Mutations in a minibinder against SdpR

The target was the transcriptional repressor SdpR, with this sequence: MGDVFKALADPTRRAILDELTDRDGQTLFEICGRLIARHGLGSSRQAISQHLEVLAQAGLVETRRDGRYKFHYINTEPLEPIVERWLRTPDWNTPEKDTGGSGDQNEEGATT

The starting binder was: DFKKRFKKLLKRMKKANKGFSKKAIDEFERLFNELLEEDDDEEELEEALNAFEDIYDEFAEAN

In silico complex, binder last:
């Protein structure tokens, strides 16, 4: 797969991921239009299509066809190693989350 | 057909100034004109117009 760090280095690609985080499952033209309306980014259709391909190769965007429409979805799994590597709380600063004092866990064990 | 729909949409965007900057409106027009240069893409034109109309409805409602 493509390089996640290379994929994230472009501000337009980060804006695309922001829009897909806000509303998942968008067509190319929905993404283009929301970039214009919310981010002031008037990249061409061809440039956005190329950005989406780079994101897809990095595993950050998944595409699905429904009829003639192609929908793009954010996939944050390739970001998990970055979180673990540099956003993991240090052991000396983090209370144990699994103690009986905390009823909620921040792991994905809570479905829904 | 598509040209009329798009001109109507641009007119509505200009009236709803709070939701759409002049730069944004110019960028929408530029994007649509690029699609018009590819005349065999009626399906893409329809997709684009549907997307832009939905975006207008979303952002006009937020205003």
């Amino acid at each position: 797969m493509g390089d996640v760090f290379k994929a994230l280095a472009d501000p337009t690609r980060r804006a695309i991921l922001d829009e897909l985080t806000d509303r998942d499952g968008q067509t190319l033209f929905e993404i283009c239009g929301r970039l214009i309306a919310r981010h002031g980014l008037g990249s061409s259709r061809q440039a956005i299509s190329q950005h989406l391909e780079v994101l897809a190769q990095a595993g950050l965007v998944e595409t699905r066809r429904d009829g003639r429409y192609k929908f793009h979805y954010i996939n944050t799994e390739p970001l998990e190693p970055i979180v673990e590597r540099w956003l993991r709380t240090p052991d000396w600063n983090t209370p144990e989350k699994d103690t009986g004092g905390s009823g909620d866990q921040n792991e994905e064990g809570a479905t829904t | 057909d598509f040209k009329k729909r798009f001109k109507k949409l641009l007119k509505r965007m200009k009236k709803a100034n709070k939701g759409f900057s002049k730069k944004a409106i110019d960028e929408f027009e530029r994007l649509f004109n690029e699609l018009l240069e590819e005349d065999d893409d009626e399906e893409e034109l329809e997709e684009a117009l549907n997307a832009f109309e939905d975006i207008y409805d979303e952002f006009a409602e937020a205003n």

All structures and binding outcomes here were computed predictions, and none was measured experimentally.

The first mutant combined A51->V and E58->N in the binder's third helix and was predicted to be harmful. A51 had rested against the target's F29 and E30, and E58 had formed a salt bridge with target R34, but the mutant could not be placed reliably. Valine may have crowded a tight spot, or the lost charge may have mattered. The starting design remained the incumbent, the best so far and the base for the next mutant.

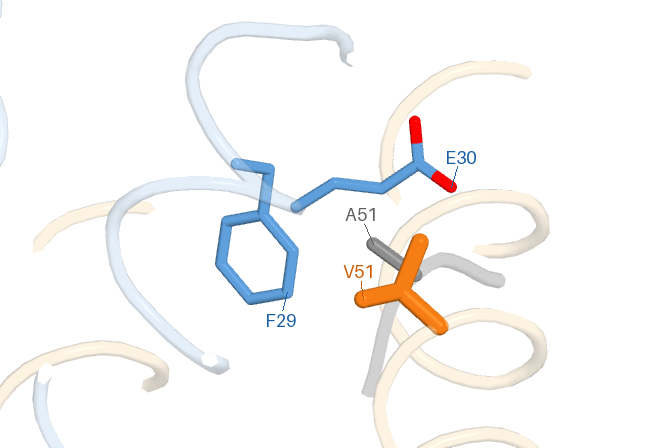
Binder A51->V beside target F29 and E30, with the old side chain in gray, the new one in orange and target residues in blue. Only one of the repeated predictions is pictured each time, with dashes for its possible hydrogen bonds; some don't hold up in repeat predictions, and the text doesn't count them.

E38->K, in the second helix, was predicted to be very harmful. The glutamate had made a salt bridge with target R45, and with lysine no dependable binding arrangement emerged. A positive charge facing the arginine probably turned attraction into repulsion.

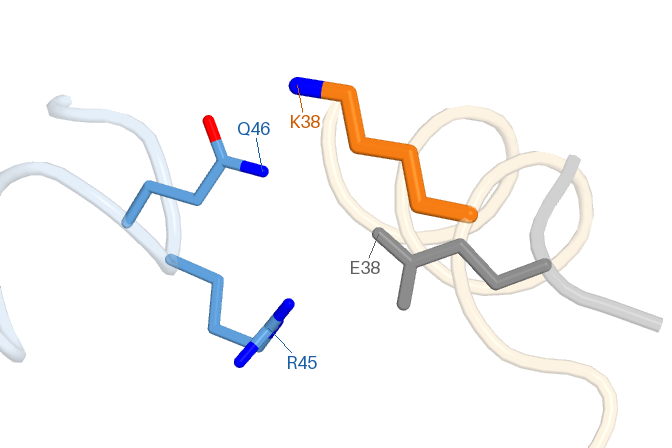
Binder E38->K, overlaid on the earlier design's pose, with target R45 and Q46.

Enlarging the ring near the end of the third helix with F59->W was predicted to be harmful. Phenylalanine had lain against the target's A37 and R38, whereas tryptophan kept no consistent contact, perhaps because it did not fit the same surface. A new hydrogen bond from binder E47 to target T27 did not make up the difference.

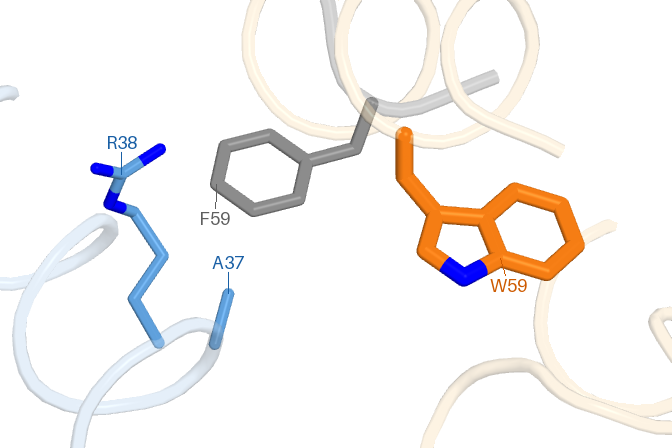
Binder F59->W with target A37 and R38.

E44->D and E47->D, which shortened acidic side chains in the third helix, were together predicted to be harmless but brought no gain. D44 still touched target F29 but lost the salt bridge to target R45. D47 kept its contacts with the target's F29 and Y69 and added a bridge to R68. The loss and gain may have cancelled, and the incumbent stayed.

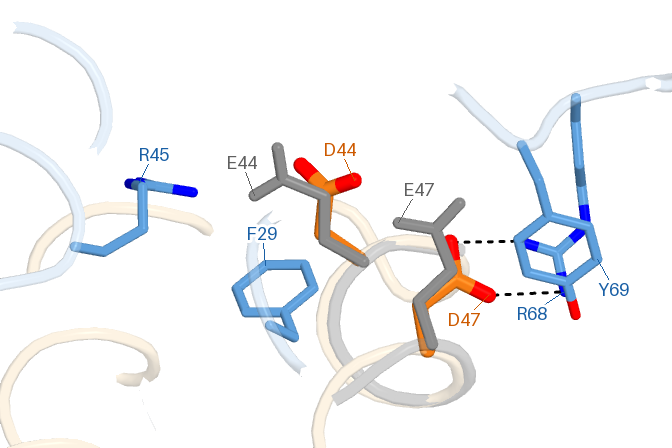
Binder E44->D and E47->D with target F29, R45, R68 and Y69.

Pairing E27->Y in the second helix with F59->D in the third came out neutral in the prediction. E27 had touched the target's I36 and G42; tyrosine also reached C32 and S43 and hydrogen-bonded to the S43 backbone. D59 exchanged packing against target A37 and R38 for a salt bridge with R38. Elsewhere, binder F20, K23 and L31 picked up target A37, I36 and F29 respectively, while binder F28 lost A37. Gains around the tyrosine may have offset the missing phenylalanine, but neither mutation was kept.

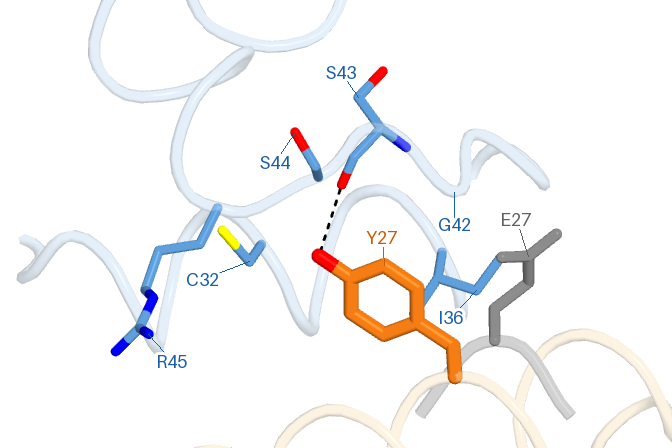
Binder E27->Y among target C32, I36, G42, S43, S44 and R45.

F28->V, in the second helix, was predicted to do great harm. The ring had covered G33, I36 and A37 on a target helix, and without it the binder found no convincing position. Glycine and alanine leave a shallow hollow on a helix face, which valine was probably too short to fill.

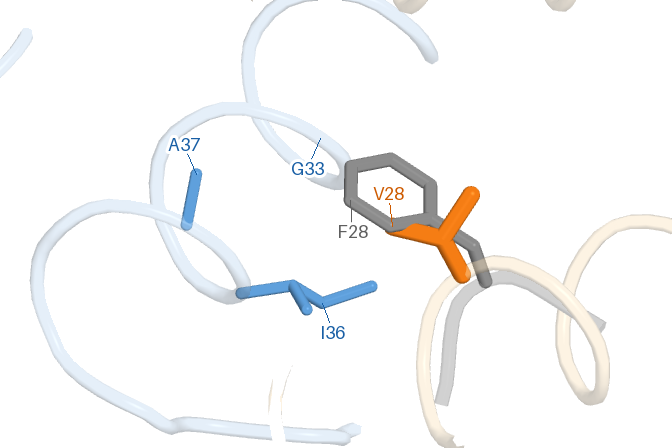
Binder F28->V with target G33, I36 and A37.

A mutant carrying A24->S and L31->F, both in the second helix, was predicted to be helpful. A24 had only grazed target I36, while serine sat against it and hydrogen-bonded to its backbone. L31 had leaned on target R45, while phenylalanine spread across F29, C32, I36, S44 and R45. Either the hydrogen bond or the wider packing could have driven the gain, which came despite the loss of binder E38's salt bridge to target R45. This mutant became the incumbent.

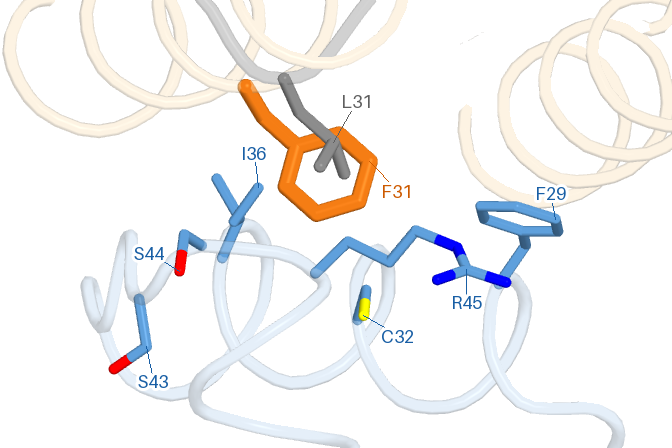
Binder L31->F among target F29, C32, I36, S43, S44 and R45.

K23->R in the second helix and E58->R in the third made no appreciable predicted difference and were dropped. Binder position 23 skimmed target G40 with either side chain. R58 gave up the salt bridge to target R34 and lay near the positive charges of the target's R23 and R34, touching the former, while binder L35 gained contact with target R45. Tolerance of this reversal suggested that the E58 bridge was dispensable.

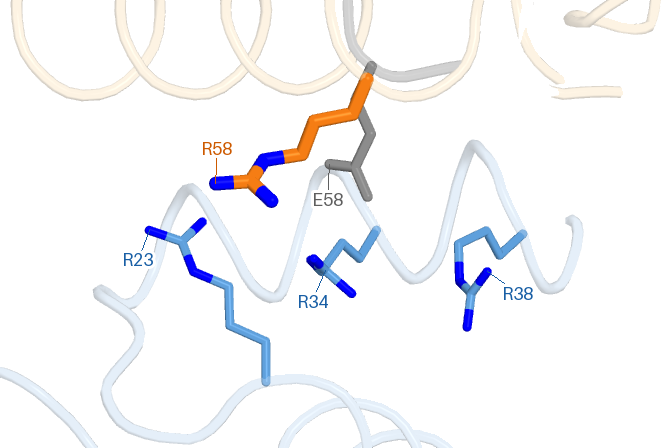
Binder E58->R with target R23, R34 and R38.

The prediction for E43->D with E47->Y, early in the third helix, was severely harmful. E43 had packed against target R68 and formed a salt bridge with it, and E47 had lain on the target's F29 and Y69. The mutant had no trustworthy placement. Aspartate may have fallen short of the arginine, or tyrosine may have been too bulky, but the effects could not be separated.

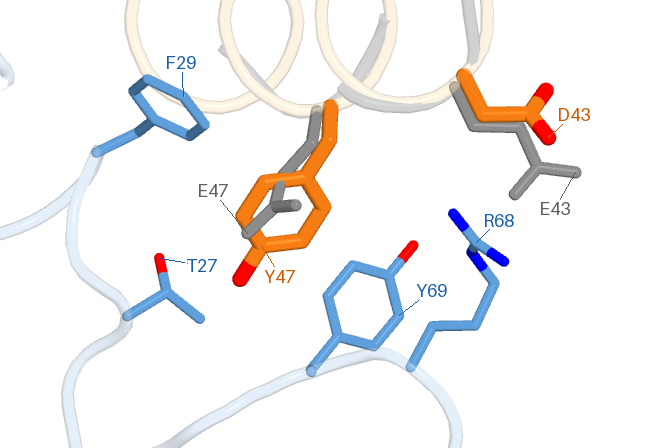
Binder E43->D and E47->Y, overlaid on the earlier design's pose, with target T27, F29, R68 and Y69.

K23->N was predicted to be harmless, leaving the incumbent in place. The lysine had only brushed target G40, and asparagine made no lasting contact, so there was apparently little to lose at this spot on the second helix.

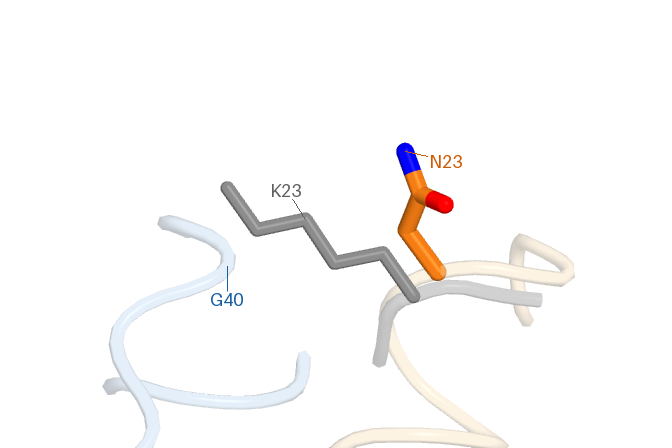
Binder K23->N with target G40.

E27->L, a turn further along that helix, was predicted to be helpful and was carried forward. Leucine kept the glutamate's contacts with the target's I36 and G42 and added G40. An isoleucine and a glycine-rich loop offer no charged partner for a carboxylate, so a nonpolar side chain was probably easier to bury there.

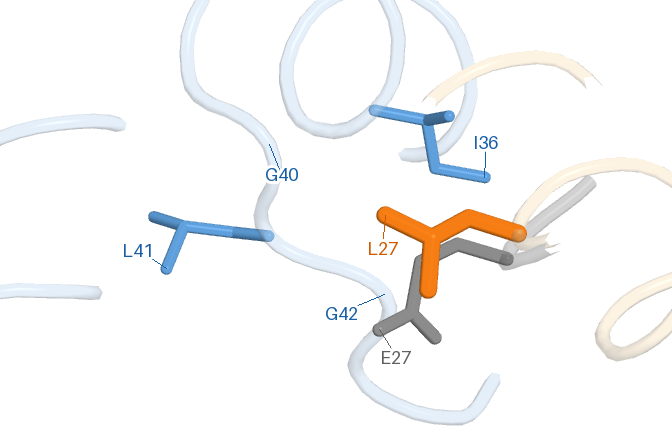
Binder E27->L with target I36, G40, L41 and G42.

Trimming the end of the third helix with I55->V and F59->L was predicted to be harmful. Valine held on to the target's G33 and R34 but lost E30. F59 had by now been touching target R34, A37 and R38, of which leucine reached only R38. Although binder S24 gained packing against target I36, the smaller side chains seemed to cover too little of the target helix. Neither could be blamed individually.

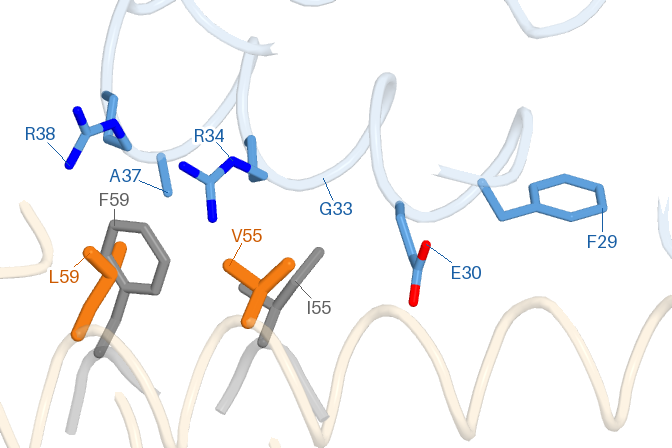
Binder I55->V and F59->L with target F29, E30, G33, R34, A37 and R38.

A48->F, in the third helix, was also harmful in the prediction. Both side chains touched target F29, and binder E43 even gained a salt bridge with target R68, so the contacts did not explain the result. One possibility was that a large ring fitted poorly where a methyl group had sufficed.

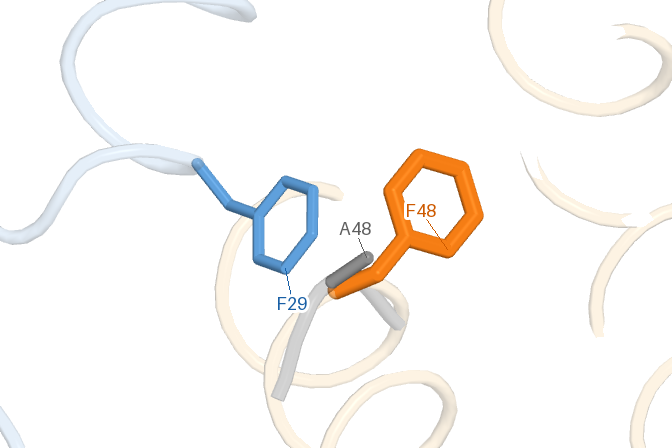
Binder A48->F with target F29.

Reversing a charge in the same helix with E46->R was predicted to be neutral, and it was not adopted. The glutamate had been at the fringe of target R68, and arginine had no stable contact. The position probably lay too far outside the interface for its charge to matter.

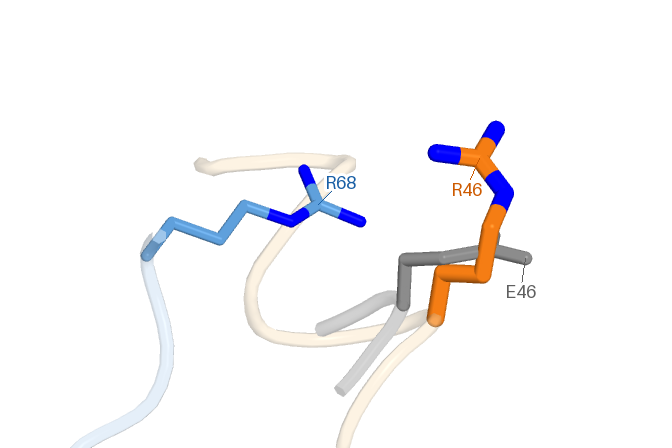
Binder E46->R with target R68.

F31->T was predicted to harm binding. From the second helix, the ring had spanned the target's F29, C32, I36, S44 and R45, whereas threonine scarcely reached I36. As a lone mutation, it supported the inference that this patch needed a large side chain, though it did not settle how much A24->S had contributed earlier.

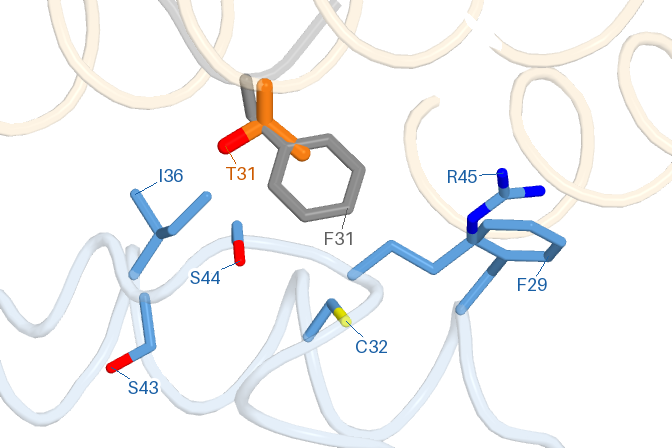
Binder F31->T among target F29, C32, I36, S43, S44 and R45.

Together, G19->V in the loop before the second helix and E44->I in the third helix were predicted to be helpful, and both entered the incumbent. Position 19 had no persistent target contact before or after. Isoleucine stayed against target F29 but gave up the glutamate's salt bridge to target R45, and a bridge from binder D39 to R45 also disappeared. A nonpolar neighbour may have suited the target's ring better, or valine may have altered the loop; the contacts alone did not account for the gain.

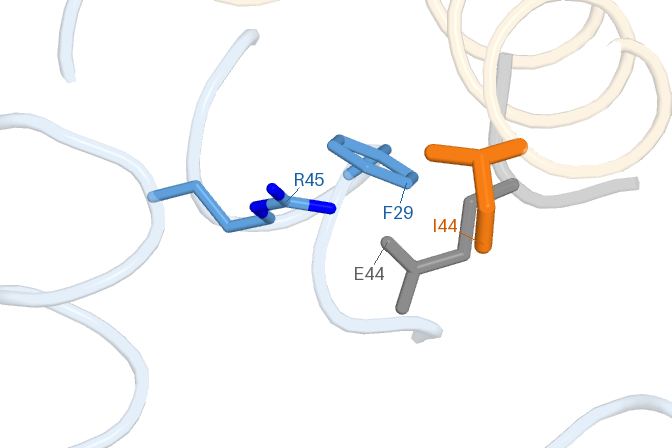
Binder E44->I with target F29 and R45.

D40->A, in the loop between the second and third helices, was predicted to be harmless. Neither side chain engaged the target steadily, which probably explained the lack of effect. Binder I44 gained contact with target R45 without evident benefit, and the incumbent was retained.

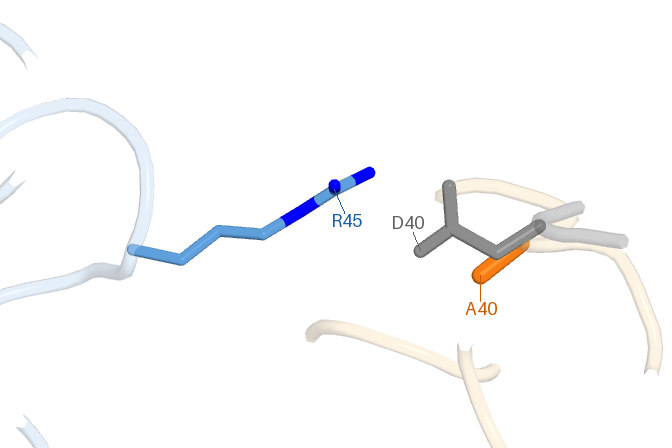
Binder D40->A with target R45.

When F31->T was combined with A51->E in the third helix, the predicted harm was large. F31 had occupied the patch between the target's F29, I36 and R45, and A51 had sat against target F29 and E30; the mutant could not be positioned with confidence. F31->T alone had cost less in an earlier incumbent, which suggested that glutamate added damage by bringing bulk and a like charge next to target E30.

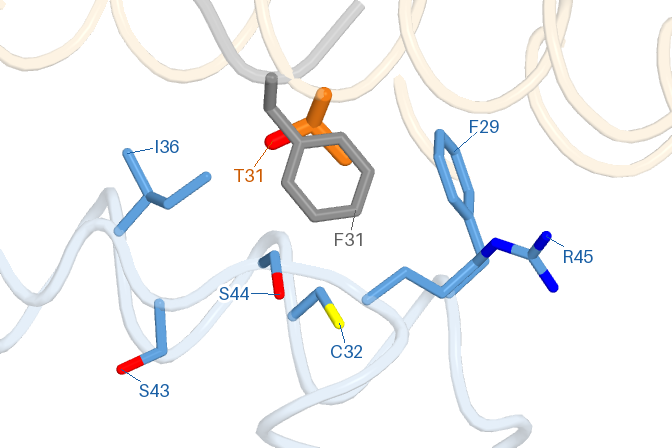
Binder F31->T with target F29, C32, I36, S43, S44 and R45.

L49->V, in the third helix, left predicted binding essentially unchanged and was not kept. Neither residue had regular contact with the target. A salt bridge appeared between binder E58 and target R23, but it seemed to add little.

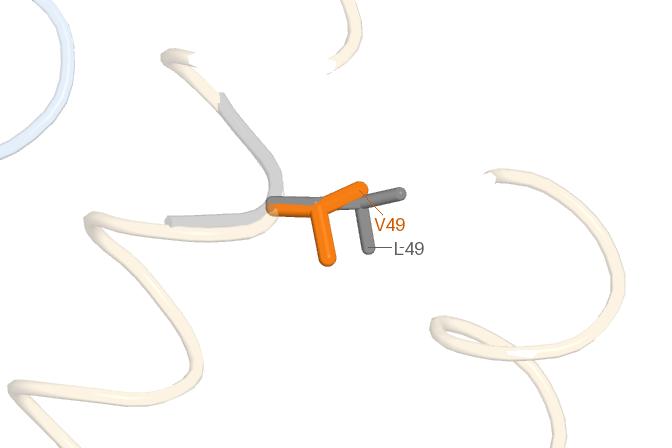
Binder L49->V, with no target residue near enough to be drawn.

The best design overall carried G19->V, A24->S, E27->L, L31->F and E44->I. It was predicted to bind far better than the starting design, and its interface was modelled with confidence. Its sequence was: DFKKRFKKLLKRMKKANKVFSKKSIDLFERFFNELLEEDDDEEILEEALNAFEDIYDEFAEAN

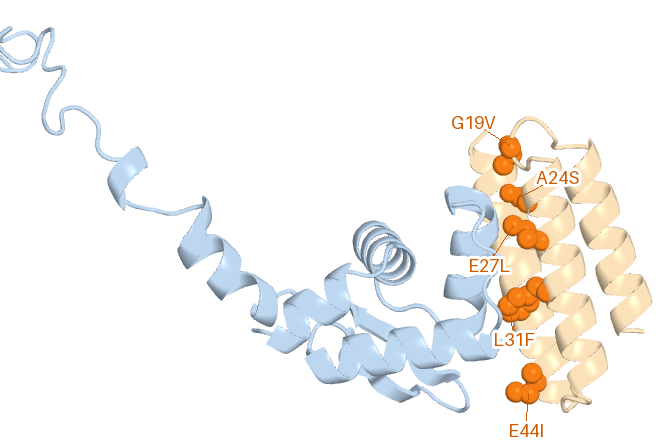
The whole final complex, with the target in pale blue, the binder in pale orange and side chains that differ from the start as orange spheres.

Taken together, the predictions favored a binder that covered the target's helix face at F29, G33, I36 and A37, and the adjoining loop, with nonpolar side chains of matching size. On the binder's second helix, that meant large rings at F28 and F31, each of which was harmful to shrink. Leucine was preferred to glutamate at binder position 27, against the target's I36, G40 and G42. Binder S24 added a hydrogen bond to the backbone of target I36, although its value was never isolated.

On the binder's third helix, the predictions favored small residues directly against target F29: alanine at 48 and probably at 51, which was changed only alongside other mutations. Isoleucine suited position 44, with the same caveat, and either glutamate or aspartate appeared acceptable at 47. Binder I55 and F59 covered the target helix from E30 to R38. Tryptophan at 59 and the joint trimming of 55 and 59 were disfavored, while aspartate at 59 was tolerated in the company of E27->Y.

Salt bridges seemed to count for less than packing, since those from binder positions 38, 44 and 58 were each lost in some mutant without a net predicted cost, and peripheral positions 23, 40, 46 and 49 tolerated the substitutions tried. The changes to avoid, as far as the predictions went, were a positive charge at binder position 38 facing target R45, the pairing of E43->D with E47->Y, probably an acid at 51 beside target E30, added bulk at the alanines against target F29, and small side chains in place of the rings at 28 and 31.